Designing a minibinder for a SUF system NifU family protein

How can a small helical protein grip a surface where greasy side chains lie among charged ones? It has to cover the hydrocarbon while leaving the charges either water or a partner. That was the problem posed by this bacterial SUF system NifU family Fe-S cluster assembly protein. All the structures and outcomes here were computed, so every effect on binding is a prediction.

The target sequence was: MPQQAPEPEFDALYRELILDHYRSPRHHEPLANADVVAEGYNPLCGDEVEIGISFEDGTIKDLSLHGRGCSISLASGSMMTDVVIGKSFDDVTRLSDLFTEMVKDVDAETPEELGDLEALQGVAKFPVRVKCATLAWHTLADGLKQRQAGGVVQHEE

The 65-residue starting binder was: SDEELEERLKAIMEESAREMMKAKTPAEIFDIYFRMLKRMLEQGASESHEPMFKPVDRIIQRRLQ

The two are predicted to dock like this:
Amino acid sequence: MPQQAPEPEFDALYRELILDHYRSPRHHEPLANADVVAEGYNPLCGDEVEIGISFEDGTIKDLSLHGRGCSISLASGSMMTDVVIGKSFDDVTRLSDLFTEMVKDVDAETPEELGDLEALQGVAKFPVRVKCATLAWHTLADGLKQRQAGGVVQHEE
Amino acid sequence: SDEELEERLKAIMEESAREMMKAKTPAEIFDIYFRMLKRMLEQGASESHEPMFKPVDRIIQRRLQ
Repeated sequence: MPQQAPEPEFDALYRELILDHYRSPRHHEPLANADVVAEGYNPLCGDEVEIGISFEDGTIKDLSLHGRGCSISLASGSMMTDVVIGKSFDDVTRLSDLFTEMVKDVDAETPEELGDLEALQGVAKFPVRVKCATLAWHTLADGLKQRQAGGVVQHEE
Repeated sequence: SDEELEERLKAIMEESAREMMKAKTPAEIFDIYFRMLKRMLEQGASESHEPMFKPVDRIIQRRLQ
């Protein structure tokens, strides 16, 4: 009987996907007209991310993600940009919750909506890297809150 | 003890860093990295040990950026 735990070929495919996103990050070019810039920091390892966000009709129109950090944090951020562009704020919140559940519970189901982020489900086996995996998502959430707060208080005349 | 655990984790990290420096391809470096994570988990590594990863994270950054 072929063994299925561990599944080396499947794990290797996930590692290659993480490597690809780390070395070829999506949406890395600066946005000329970002509506919000959000910054995130992981105090344990010093990882930093910066996300420029442009909005259209209550959705994310485009993102620019830059950072310094471990391979997990940067790959997670790259994968996130592919999933959240075009989504409403409520959809982004829901996707963030789904992703967080996946990386905290090795037995959680992996929705197809998460796309390449599925490669990070194995992070649940390495608790030391969970904060790396979620940094970009917390940073994006901060940017969305900043947008909403700015809309409430932005009045001069 | 916590001191003995940290010494074992440091030894695993240092061995893995040496292997990463000798590796020829990005895929080999990543394979070593994930094997290191598994070894550290088996010793009882937790989130409080995250700062110990800085040397290997920097090797990956230098070699794979």

The binder's second helix lay against target R15, I18, L19, I72 and F126, and its third against target Y22, L44, C45 and V128. Both reached target R129. A script chose the edits, and each mutant was built on and compared with the best design so far, the current lead.

The first mutant was L37→Y/L41→Y, in the second helix. Both leucines had rested on target F126, and L37 also on R129. The predicted affinity fell sharply. No reliable pose emerged, perhaps because two bulky phenols crowded the target's ring.

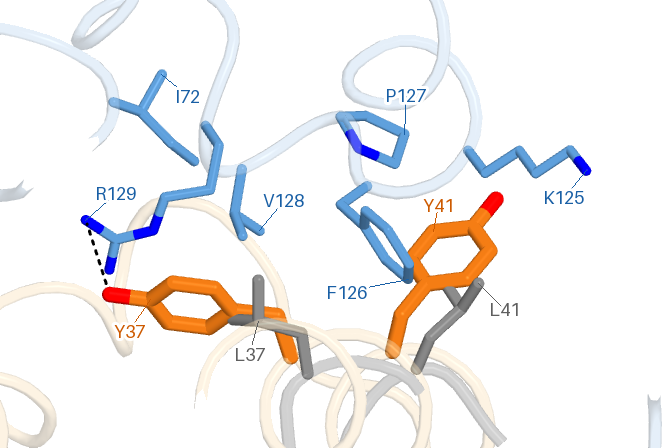
L37→Y/L41→Y near target F126 and R129, with old side chains gray, new ones orange and target residues blue. The close-ups each come from a single predicted structure, whose polar contacts are dashed; the text goes by what most predictions agree on, which may be fewer bonds.

In S46→T/L64→I, the binder's loop serine had grazed target V128, while L64 had lain against target Y22 and R23, with a backbone hydrogen bond to R23. The computed binding was essentially unaltered, and the edits were set aside. Threonine still grazed V128. Isoleucine lacked the hydrogen bond but added target L19, possibly an even trade.

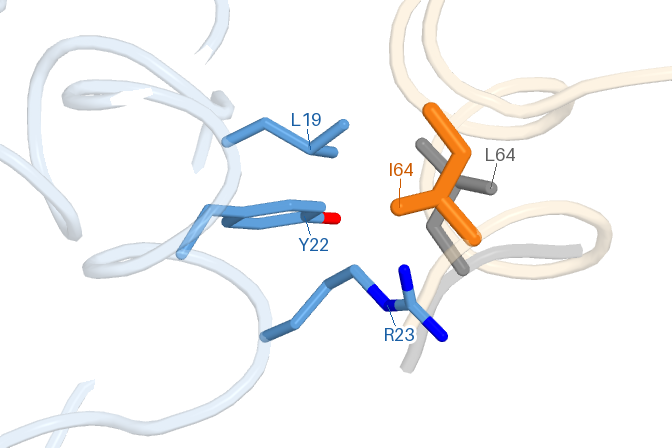
L64→I beside target L19, Y22 and R23.

L37→W/L64→G changed the leucine on target F126 and R129 and the one on target Y22 and R23. For predicted binding, this was highly detrimental. With no dependable pose, I can only suggest that the indole was too large, or that glycine removed packing and loosened the helix.

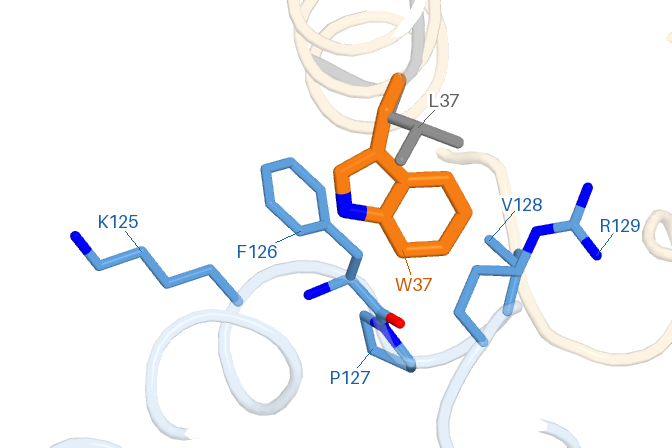
L37→W overlaid on the earlier pose, near target F126 and R129.

Next came D31→K/Y33→W/L37→Y/Q61→I. D31 had formed a salt bridge with target R15, Y33 had hydrogen-bonded to target R129, L37 had sat on target F126 and R129, and Q61 had brushed target Y22 and R68. This binder was predicted to stick far worse than the current lead. Its placement was uncertain, and a lysine facing arginine was just one plausible cause.

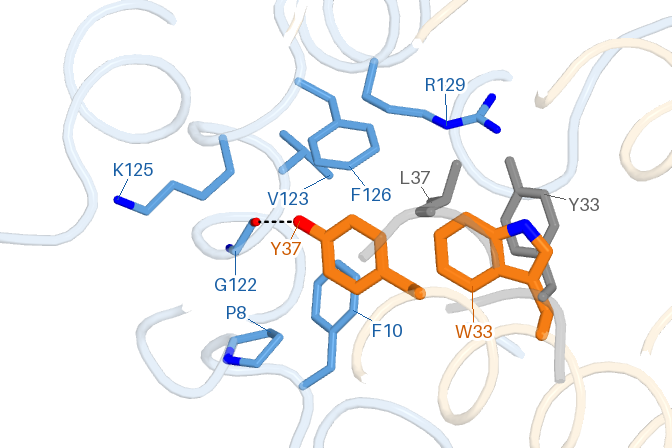
L37→Y/Y33→W near target K125, F126 and R129.

In F34→P/E50→Q/I60→N/L64→I, F34 had covered target R15 and I72, and E50 had lain on target L44 and C45 while pairing with R129. I60 and L64 had met target Y22, and L64 also R23. The modelled mutant badly underperformed the current lead and had no settled pose. Proline may have disrupted the helix, and glutamine could not supply the salt bridge's charge.

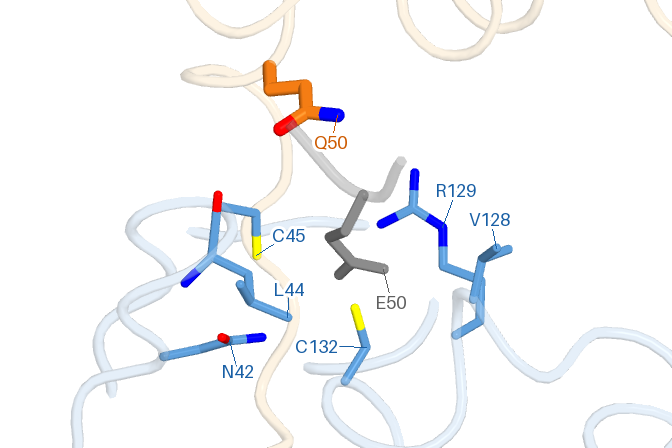
E50→Q overlaid on the earlier pose, near target L44, C45 and R129.

P26→G/L41→A altered the second helix where proline had pressed on target L19 and R23, and leucine on target F126. These edits greatly helped predicted binding, and the mutant became the current lead. Glycine only skimmed its neighbors, alanine still reached F126, and binder L64 left target R23. The contacts did not explain the gain, though less bulk may have let the helix settle.

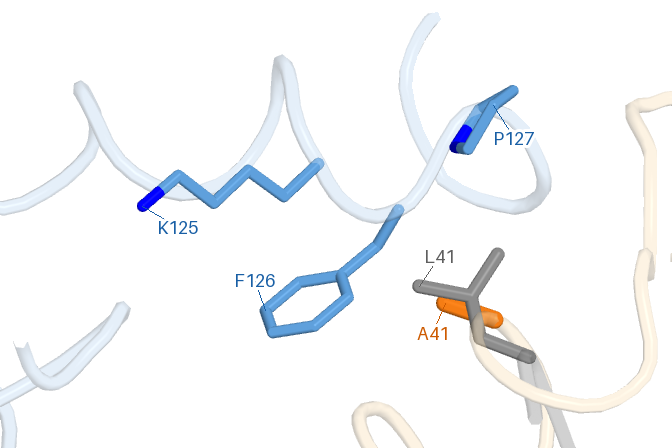
L41→A beside target K125, F126 and P127.

With K38→A/F53→L, the lysine had hardly reached target F126, and the third-helix phenylalanine had leaned on target V128 and R129. The predicted affinity rose, and both edits were carried forward. Those contacts persisted, while binder E47 gained target P127 and binder E50 came near the like-charged target D47. A closer fit, or one less positive charge near a basic patch, might have been responsible.

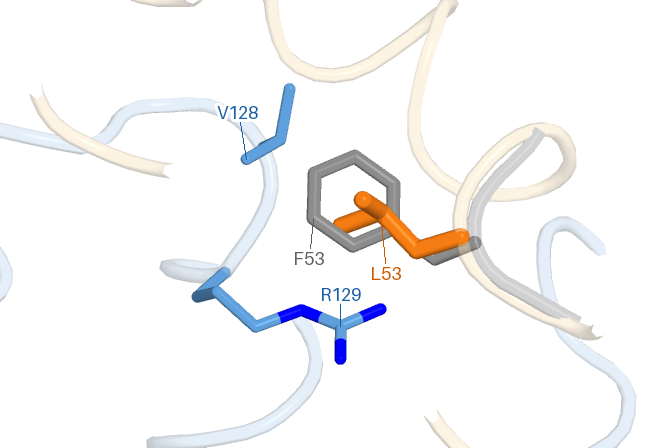
F53→L beside target V128 and R129.

L37→I/Q61→E replaced the leucine on target F126 and R129 and a glutamine at the edge of target Y22. The computed binding was much weaker. Isoleucine kept F126 but lost R129, and glutamate made only glancing contact. Binder E50 also left target L44 and V128, although binder F34 and A38 gained packing. Leucine's particular shape may have mattered, but it was not tested alone.

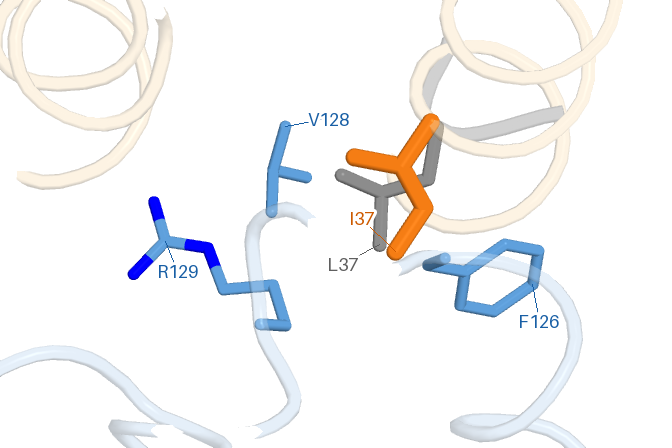
L37→I beside target F126, V128 and R129.

Then came Y33→E/A41→P/E50→D/L64→I. On the target, Y33 had touched I72 and bonded to R129, A41 had grazed K125, and L64 had met Y22. E50 had bonded to target N42, paired with R129 and lain across L44, C45 and V128. The combination was predicted to be severely detrimental, and gave no trustworthy pose. Aspartate's shorter reach, the lost ring and a helical proline were all suspects.

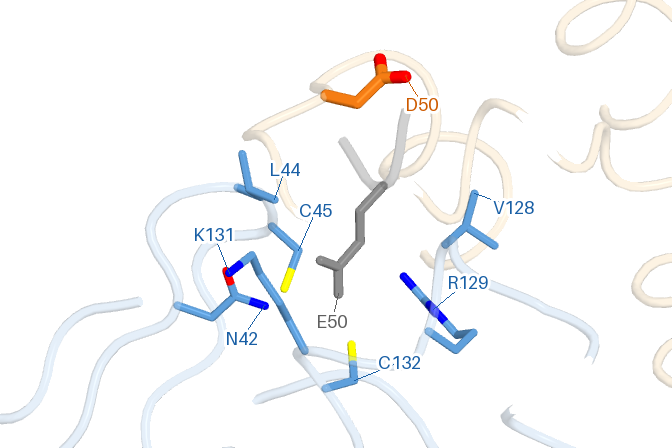
E50→D overlaid on the earlier pose, near target N42, L44 and R129.

In F30→M/D31→R, the ring had nestled against target I18, L19 and S71, and the acid had paired with target R15. This binder was expected to stick much worse than the current lead. The pose shifted, taking methionine to target A75 and arginine toward target D116, while the third helix lost contacts with target L44, C45 and K131. Repulsion from R15 plausibly contributed.

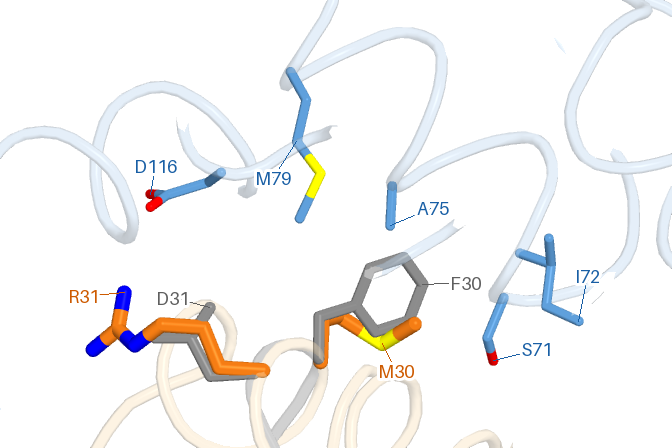
F30→M/D31→R near target I72, A75 and D116, with the old binder overlaid on the new pose.

Y33→H/A41→S changed the tyrosine on target I72 and R129 and the alanine near target K125. In the prediction, the mutant roughly matched the current lead, which stayed. Histidine lost I72 but kept the hydrogen bond to R129, and serine bonded to the K125 backbone. A smaller polar ring apparently sufficed, at least alongside that serine.

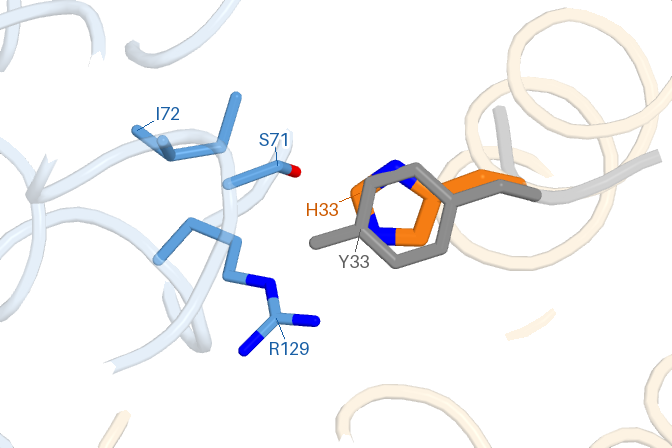
Y33→H beside target S71, I72 and R129.

In A41→W/E47→N/K54→I/Q65→Y, A41 had skimmed target K125, E47 had rested on target P127 and K131, K54 had met target C45, and Q65 had hydrogen-bonded to target Y22. The edits strongly hindered predicted binding, leaving the pose unresolved. Crowding at binder position 41 would fit the earlier results, but any of the edits could have contributed.

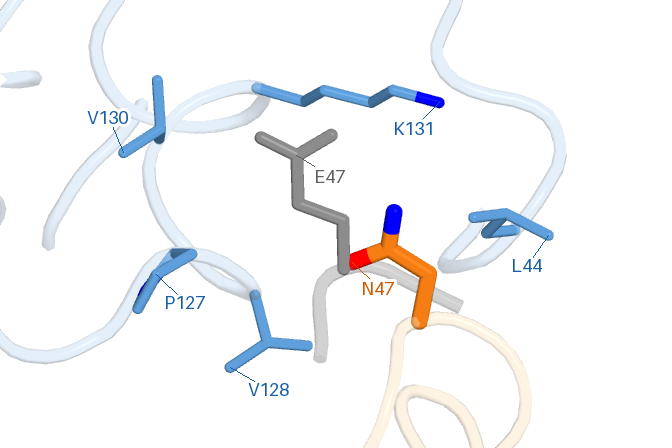
E47→N near target P127, V128 and K131.

D57→M/Q61→L lay in the third helix, where aspartate had touched target C70 and paired with R129, and glutamine had brushed target Y22. The predicted affinity dropped steeply. No convincing pose remained, and the likeliest reason was that methionine deprived R129 of a countercharge.

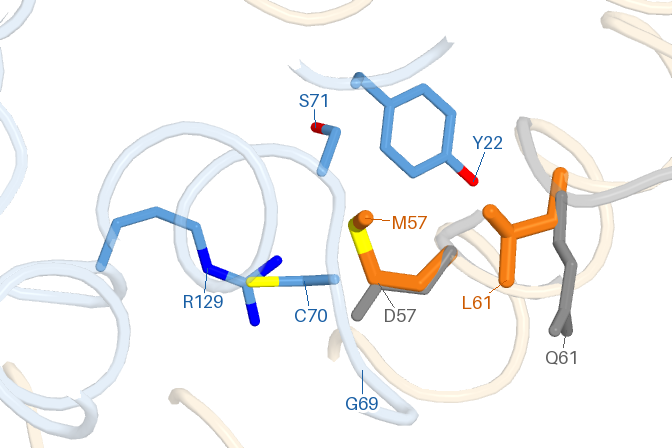
D57→M/Q61→L overlaid on the earlier pose, near target Y22, C70 and R129.

In G26→A/A27→N/A45→W/R63→K, G26 and A27 had bordered target L19, the loop's A45 had bordered target P127 and V128, and R63 had lacked a steady partner. The computed binding was weaker. A26 now pressed on target L19, N27 grazed it, and K63 stayed free. W45 took up target V128 while binder L53 lost it and E47 lost target P127, so the indole may have displaced useful packing.

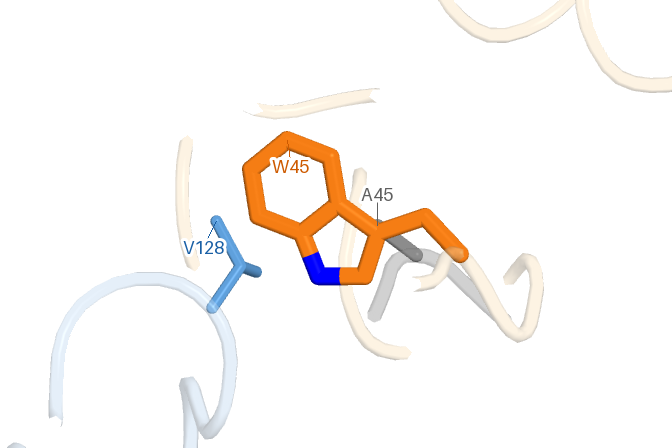
A45→W beside target V128.

F30→M/A38→V changed the ring on target I18, L19 and S71 and the alanine beside target F126. For predicted binding, the pair was about neutral and was not kept. Methionine lay along target R15 and L19, and valine reached F126. This tolerance for methionine suggested that D31→R had driven the earlier shift in pose.

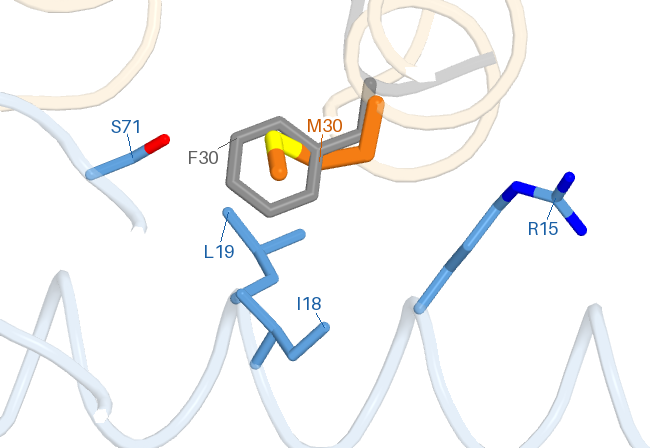
F30→M beside target R15, I18, L19 and S71.

In F30→M/F34→S/E50→F/P51→S, the phenylalanines had covered the target patch around I18, L19, I72 and F126. E50 had joined target N42 and R129, and P51 had rested on target L44. The modelled binder stuck far worse than the current lead and found no clear pose. Serine probably left a gap, and a phenyl ring could not replace glutamate's polar bonds.

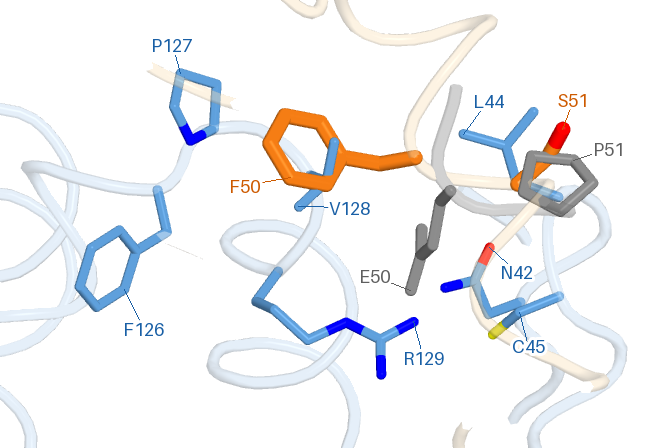
E50→F/P51→S overlaid on the earlier pose, near target N42, L44 and R129.

L64→R/Q65→Y altered the binder's tail, where both residues had lain against target Y22 and glutamine had hydrogen-bonded to it. The mutant was predicted to underperform the current lead by a wide margin. Arginine found no lasting partner, and tyrosine lay on target Y22 and R23 without those bonds. Losing the leucine's cover or the amide's bonds could have explained it.

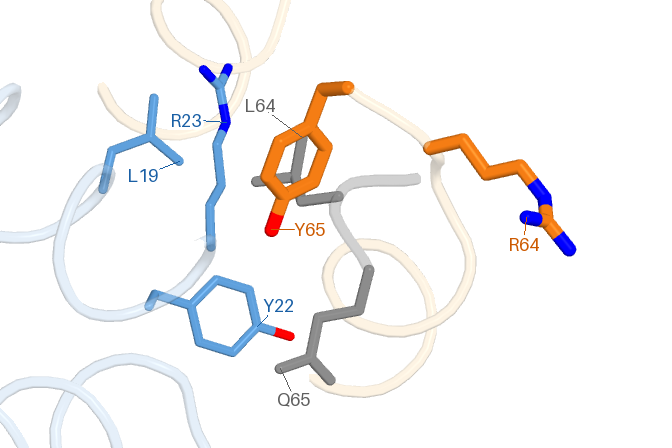
Q65→Y/L64→R near target L19, Y22 and R23, with the old binder overlaid on the new pose.

In A27→F/F34→D/A45→F/Q61→I, F34 had spanned target R15, I72 and F126, while the others had only skirted target L19, V128 and Y22, respectively. These edits greatly hindered computed binding. The pose was undetermined, but burying an acid against hydrophobic side chains would probably have been costly.

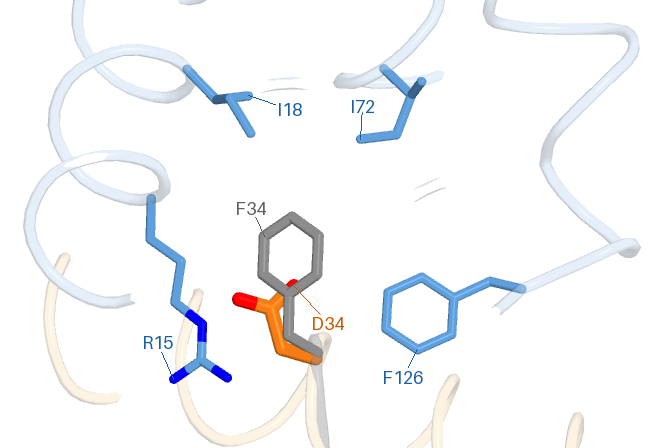
F34→D overlaid on the earlier pose, near target R15, I72 and F126.

In E7→R/M13→L/A27→L/K54→R, the first-helix residues E7 and M13 had made no steady target contact, A27 had grazed target L19, and K54 had lain on target C45. The predicted affinity rose, and this mutant became the current lead. R7 and L13 remained off the interface. L27 covered target E16 and L19, while R54 kept C45 and hydrogen-bonded to the backbone of target P43 and L44. Either addition could have helped, since leucine buries more surface and arginine offers more hydrogen-bond donors.

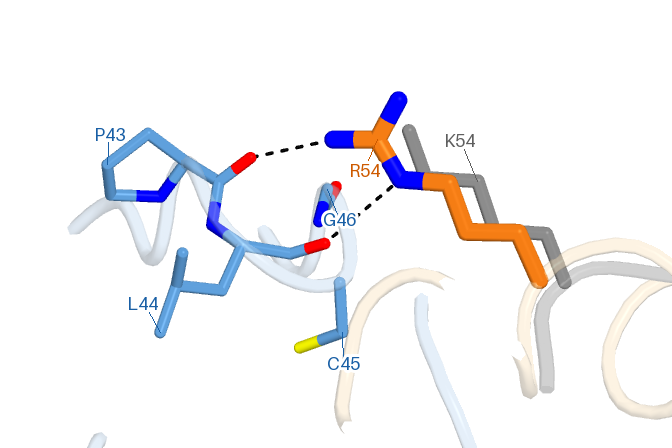
K54→R beside target P43, L44, C45 and G46.

That was the best design overall, predicted to bind far better than the start and with a confidently modelled interface. It carried E7→R/M13→L/P26→G/A27→L/K38→A/L41→A/F53→L/K54→R.

Its sequence was: SDEELERRLKAILEESAREMMKAKTGLEIFDIYFRMLARMAEQGASESHEPMLRPVDRIIQRRLQ

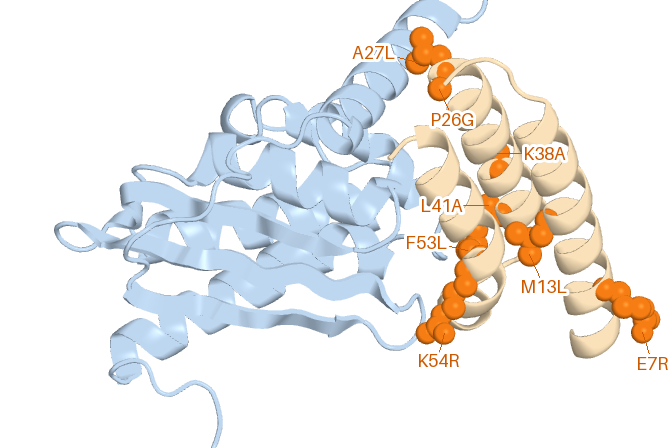
The final complex, with the target pale blue, the binder pale orange and side chains that differ from the start as orange spheres.

So what did this target want? Edits always came in groups, so the preferences at single positions remained inferences. The predictions favored hydrophobic cover from binder L27, F30 and F34 over target L19, I18 and I72, from L37 on target F126, from L53 on target V128, and from I60 and L64 on target Y22. Around target R129 they favored the acids E50 and D57 and a hydrogen-bonding ring at binder position 33. They also favored D31 opposite target R15, arginine at binder position 54 to reach the target's loop backbone, and small residues at binder positions 26 and 41. They argued against replacing L37, adding bulk at 41, placing a positive charge at 31, giving up the hydrophobic ring at 34, or taking away the acids that met target R129.